# Tuning a nanobody against a C2H2-type domain-containing protein

The target is a C2H2-type domain-containing protein from Thermoprotei.

Target sequence: MPSASALASKLVPYVARIAAGIRVDRKKIEEIAGPSMARIALEVIDRVVPWIVTTRNGLLRCGLCGKGPFTKRGLYLHLIRVHQADIRYMIEDELERLIKVMHTYGAWKI

Starting nanobody, numbered sequentially along the chain: DVQLQASGGGSVQAGGSLRLSCVASQNIDDFYFMGWYRQVPGSQRERVALIMRKRATYAGSVEGRFTISRDNAKNSIYLQMNNLKPEDSAVYYCRARDQGDYWGQGTQVTVSS

Every structure and every statement about binding here comes from computation, not from experiment.

## The loops facing target Y89 and W51

What happens if the binder's CDR2 takes three swaps, L50→W, R53→N and R55→I? L50 grazes target L64 and D86, R53 forms salt bridges with target D93 and E94, and R55 rests on target Y89.

Predicted affinity is lower, and the mutant has no reliably modelled pose. Losing the salt bridges could be responsible, but so could either of the other swaps. The starting design remains the parent sequence.

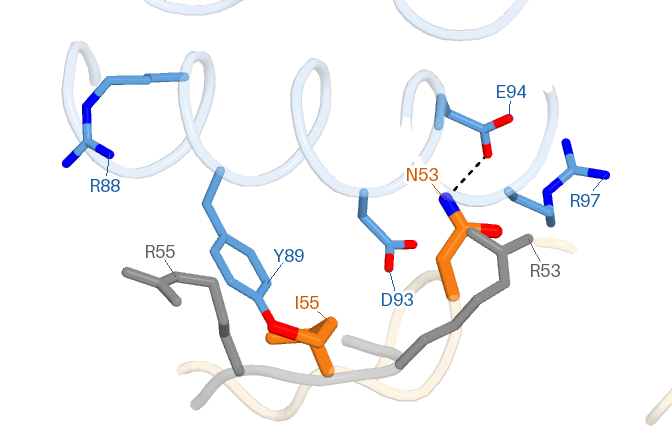
R53→N and R55→I near target Y89, D93, E94 and R97, with old side chains in gray, new ones in orange and target residues in blue. Throughout, dashed lines are the polar contacts of just the one model drawn; a bond that most other predictions lack is treated as absent in the text.

How about R55→N with R97→V and D98→T in CDR3? Binder R55 lies against target Y89. Binder R97 hydrogen-bonds to the backbone of target P50 and leans on target W51, which binder D98 only brushes.

Predicted affinity is essentially unchanged, so the swaps are not kept. N55 still meets Y89, V97 still meets W51, and the backbone of T98 gains a hydrogen bond to W51. That gain may offset the lost bond to P50, and neither arginine appears indispensable.

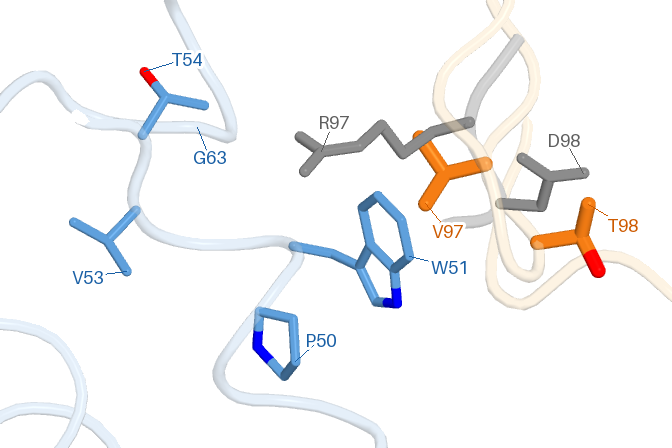
R97→V and D98→T beside target P50 and W51.

What does R55→V do alone, putting a small hydrophobic residue where arginine meets target Y89?

It is predicted to diminish binding, and no dependable pose emerges. Since asparagine is tolerated in the previous mutant, lost charge seems an incomplete explanation. Valine branches close to the backbone and has no polar group, and either feature may suit this site poorly.

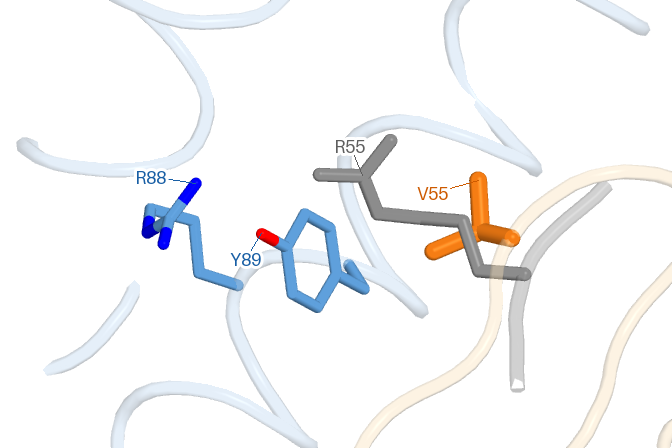
R55→V beside target R88 and Y89.

Suppose Y32→Q in CDR1 joins R55→I and T57→I. Binder Y32 sits on target W51, R55 and T57 both touch target Y89, and T57 hydrogen-bonds to target D86. Which way does the prediction move?

This mutant's predicted affinity is lower, and its placement is uncertain. Isoleucine cannot replace threonine's hydrogen bond, a plausible cost, though the three effects cannot be separated.

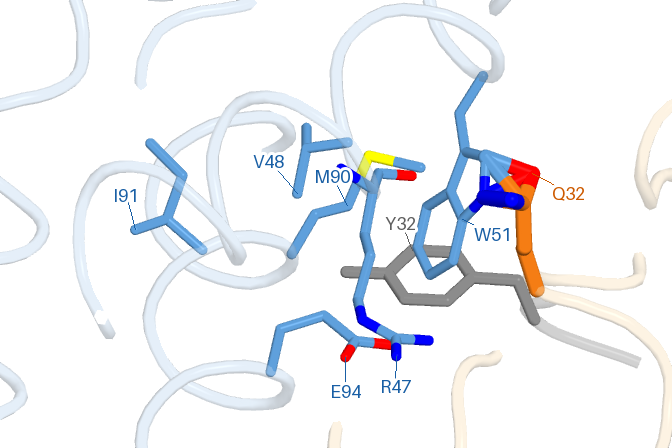
Y32→Q among target W51, M90 and E94.

And L50→N, R55→F and R97→L together? In the parent sequence, L50 skims target L64 and D86, R55 contacts target Y89, and R97 reaches target P50 and W51.

The combination is predicted to diminish binding and yields no trustworthy pose. Phenylalanine could in principle stack on tyrosine, but it offers nothing polar to an acidic neighbourhood. Whether that is the cause remains unclear.

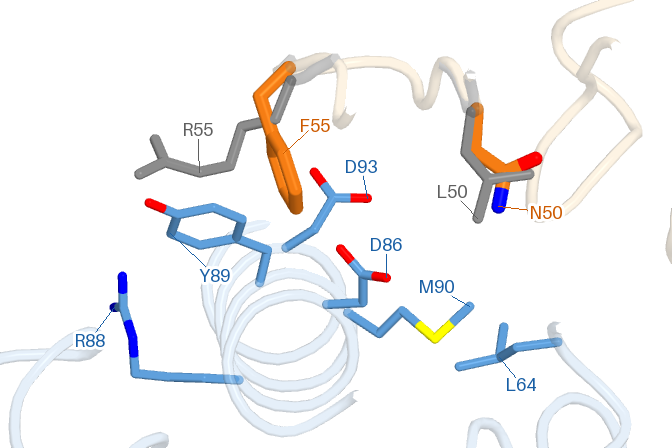
R55→F and L50→N, overlaid on the parent's pose, near target L64, D86 and Y89.

## Around target D86

What is one methyl group worth? T57→S removes it from a binder residue that hydrogen-bonds to target D86 and presses against target Y89.

Predicted affinity is far higher, and this mutant becomes the parent sequence. S57 keeps the bond to D86 and gives up the contact with Y89. In the new model, binder R55 forms a salt bridge with D86, and binder Y32 also reaches target M90 and E94. The smaller side chain may let the interface settle more closely while preserving the useful hydroxyl.

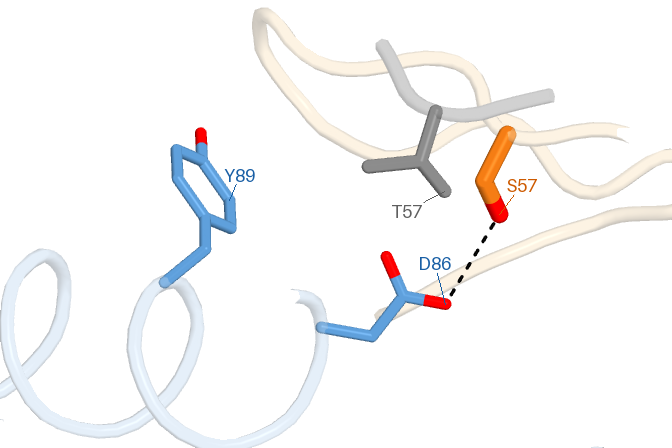
T57→S beside target D86 and Y89.

From there, what follows from Y32→M, L50→E and S57→I? Binder Y32 contacts target W51, M90 and E94, with a hydrogen bond to the M90 backbone. L50 now rests on target L64, and S57 bonds to target D86.

These swaps are predicted to diminish binding greatly, leaving no credible pose. Isoleucine removes the hydroxyl and adds bulk, while glutamate brings a negative charge toward a leucine and an aspartate. Either could hurt, as could the loss of tyrosine.

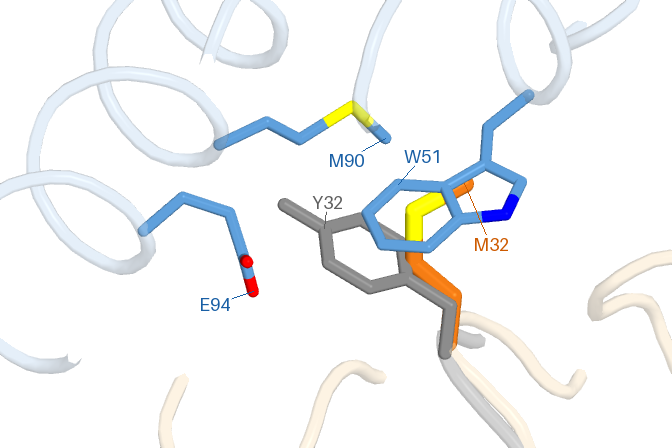
Y32→M, overlaid on the parent's pose, with target W51, M90 and E94.

## CDR3 and the neighbouring loops

Binder D101 makes no lasting contact with the target. What should we expect from D101→S?

Predicted affinity is much lower, and the binder cannot be placed with confidence. The interface contacts do not explain this. The aspartate may help hold CDR3 in shape, but that is conjecture.

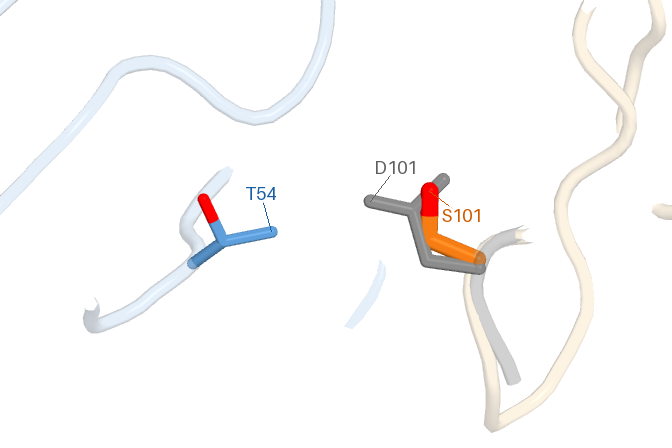
D101→S, overlaid on the parent's pose, with target T54.

How do Y32→R, R55→H and R97→L fare together? Binder Y32 lies against target W51, M90 and E94. R55 touches target A85, D86 and Y89, pairing its charge with D86, and binder R97 bonds to the backbone of target P50.

The trio is predicted to boost binding greatly, and all three enter the parent sequence. R32 forms a salt bridge with E94 and lies against target W51 and R97, despite the nearby positive charges of target R47 and R97. H55 keeps the same three neighbours and hydrogen-bonds to D86, L97 settles on W51, and binder R47 gains a contact with target H83. Charge pairing and hydrophobic packing may both contribute, but no single swap can claim the gain.

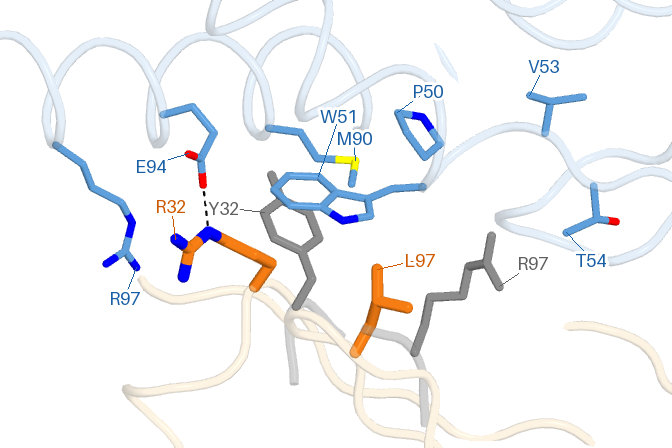
Y32→R and R97→L near target P50, W51, E94 and R97.

What if L50→F comes with R95→S and D98→G? Binder L50 touches target L64, R95 hydrogen-bonds to the backbone of target G63, and D98 grazes target W51.

The result is far lower predicted affinity, with no settled pose. Serine is probably too short to reach G63, and phenylalanine may crowd L64.

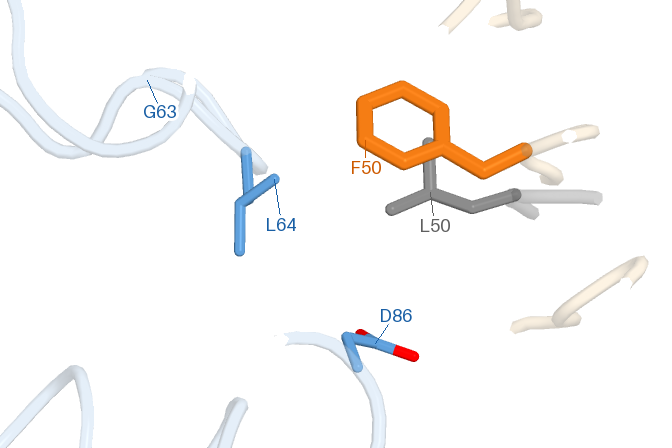
L50→F near target G63, L64 and D86.

Now take D29→S, L97→N and D98→G. Binder L97 rests on target W51, while D29 and D98 make only glancing contact with target R97 and W51, respectively. What happens?

The mutant is predicted to diminish binding sharply. N97 hardly reaches W51, and S29 and G98 have no stable partners. Binder R32 stops packing against target E94 and R97, and binder L50 against target L64. New contacts appear in the framework, from binder Q44 to target K67 and G68 and from binder R47 to target D86. A looser hold on W51 may let the whole binder shift.

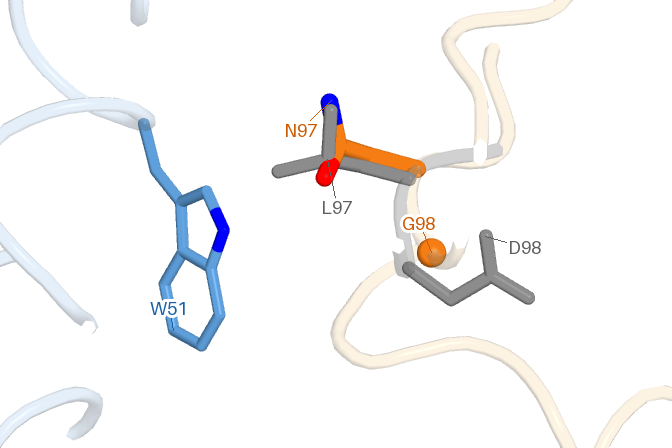
L97→N and D98→G beside target W51.

Does Q99→L matter, when binder Q99 has no regular partner on the target?

Predicted affinity is lower. L99 finds no partner either, so the contacts offer no explanation.

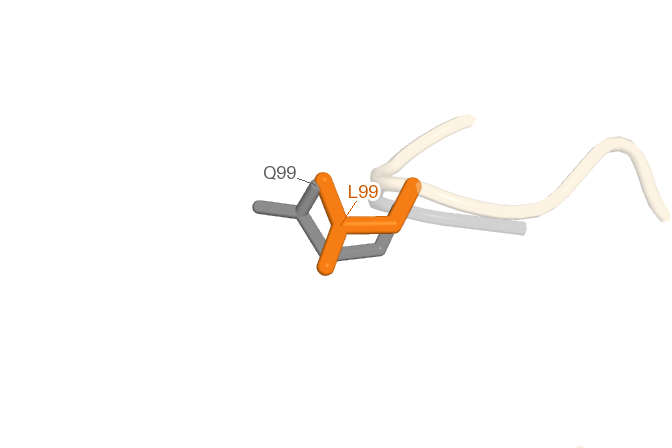
Q99→L, with no target residue close enough to draw.

## The target loop at G63 and L64

What comes of F33→R, L50→Y and R53→T? Binder F33 nestles against target L64 and M90, and L50 also meets L64. R53 now forms salt bridges with target D93 and E96, close to the like charge of target R97.

Predicted affinity is far lower, and no convincing pose is found. The mutant puts a charge at a hydrophobic patch and removes one from an acidic patch, and both mismatches are plausible causes.

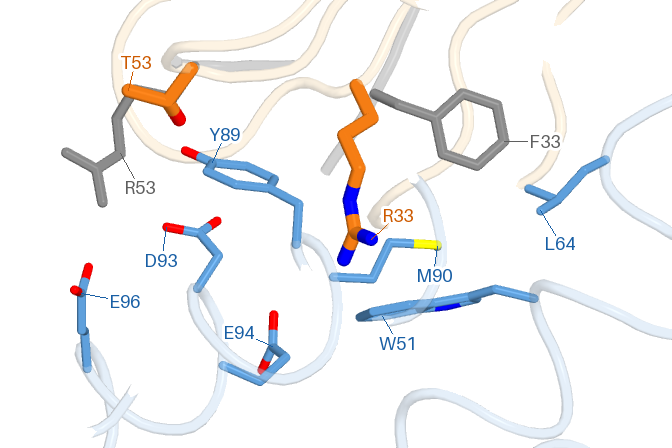
F33→R and R53→T, overlaid on the parent's pose, near target L64, M90, D93 and E96.

Glutamine can donate hydrogen bonds, as binder R95 does to the backbone of target G63. How does R95→Q perform alone?

This swap is predicted to diminish binding severely, and the pose becomes uncertain. Together with the earlier mutant carrying serine here, it suggests that arginine's reach or charge matters.

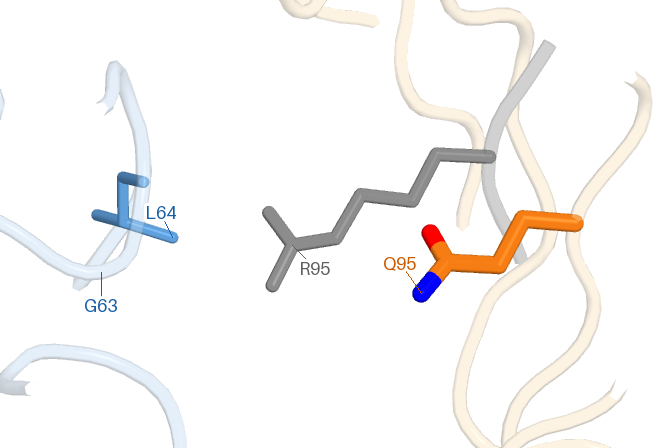
R95→Q beside target G63 and L64.

## Back to target W51 and Y89

What about A56→I, L97→Q and D98→G? Binder A56 has no persistent target contact, L97 sits on target W51, and D98 brushes the same residue.

Predicted affinity is higher, and the parent sequence takes all three swaps. Q97 stays against W51, while I56 and G98 make no lasting contact. Glutamine is one carbon longer than asparagine, so it may preserve packing that the N97 mutant loses. G98 occurs in both mutants and cannot alone explain their difference, though I56 might help by shaping CDR2.

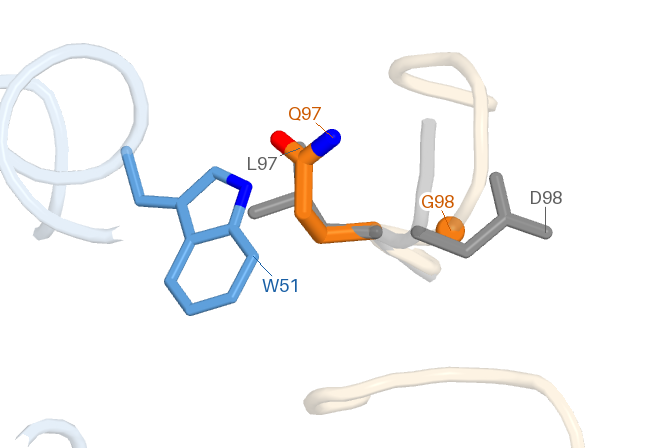
L97→Q and D98→G beside target W51.

Binder K54 lies against target Y89 and hydrogen-bonds to it through its own backbone. What does reversing the charge with K54→D do?

The swap is predicted to diminish binding and is dropped. D54 retains both contacts, so the cause may be electrostatic, since this target helix already carries the acidic D86, D93 and E96.

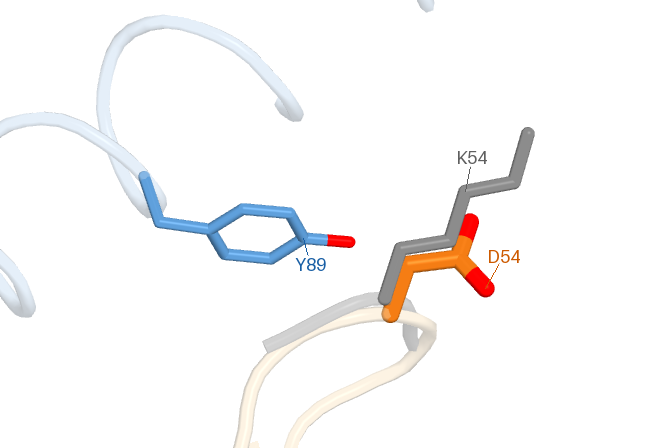
K54→D beside target Y89.

## The whole interface

The best design carries Y32→R, R55→H, A56→I, T57→S, R97→Q and D98→G. Its predicted affinity is far higher than that of the starting nanobody, and its interface is modelled with confidence.

Final sequence: DVQLQASGGGSVQAGGSLRLSCVASQNIDDFRFMGWYRQVPGSQRERVALIMRKHISYAGSVEGRFTISRDNAKNSIYLQMNNLKPEDSAVYYCRAQGQGDYWGQGTQVTVSS

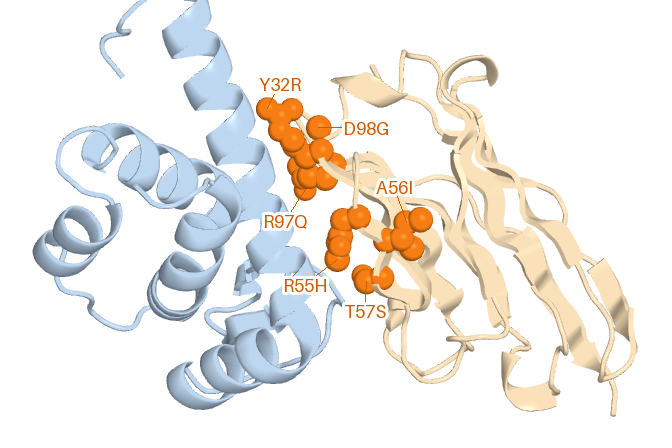
The final complex, with the target in pale blue, the binder in pale orange and the side chains that differ from the start as orange spheres.

So what does this target want? Along its acidic helix, the predictions favor positive charges and hydrogen-bond donors. Binder R32 pairs with target E94, and binder R53 with target D93 and E96, while lysine is preferred to aspartate at binder position 54. Target D86 takes hydrogen bonds from binder H55 and S57, and that small serine is the one gain traced to a single swap.

At target L64 and M90, the favored designs keep the hydrophobic binder residues F33, L50 and M52, with binder Y37 and R95 bonding to the backbone of target L64 and G63, respectively. Target W51 appears to need a side chain at binder position 97 that can pack against it, as leucine and glutamine do.

In the binder, the predictions argue against valine at 55, glutamine at 95, leucine at 99 and serine at 101, even though the last two positions have no steady target contact. Isoleucine at 55 or 57, arginine at 33, asparagine at 97 and replacements for L50 or R53 also look unfavorable, but that evidence comes only from mutants with several swaps.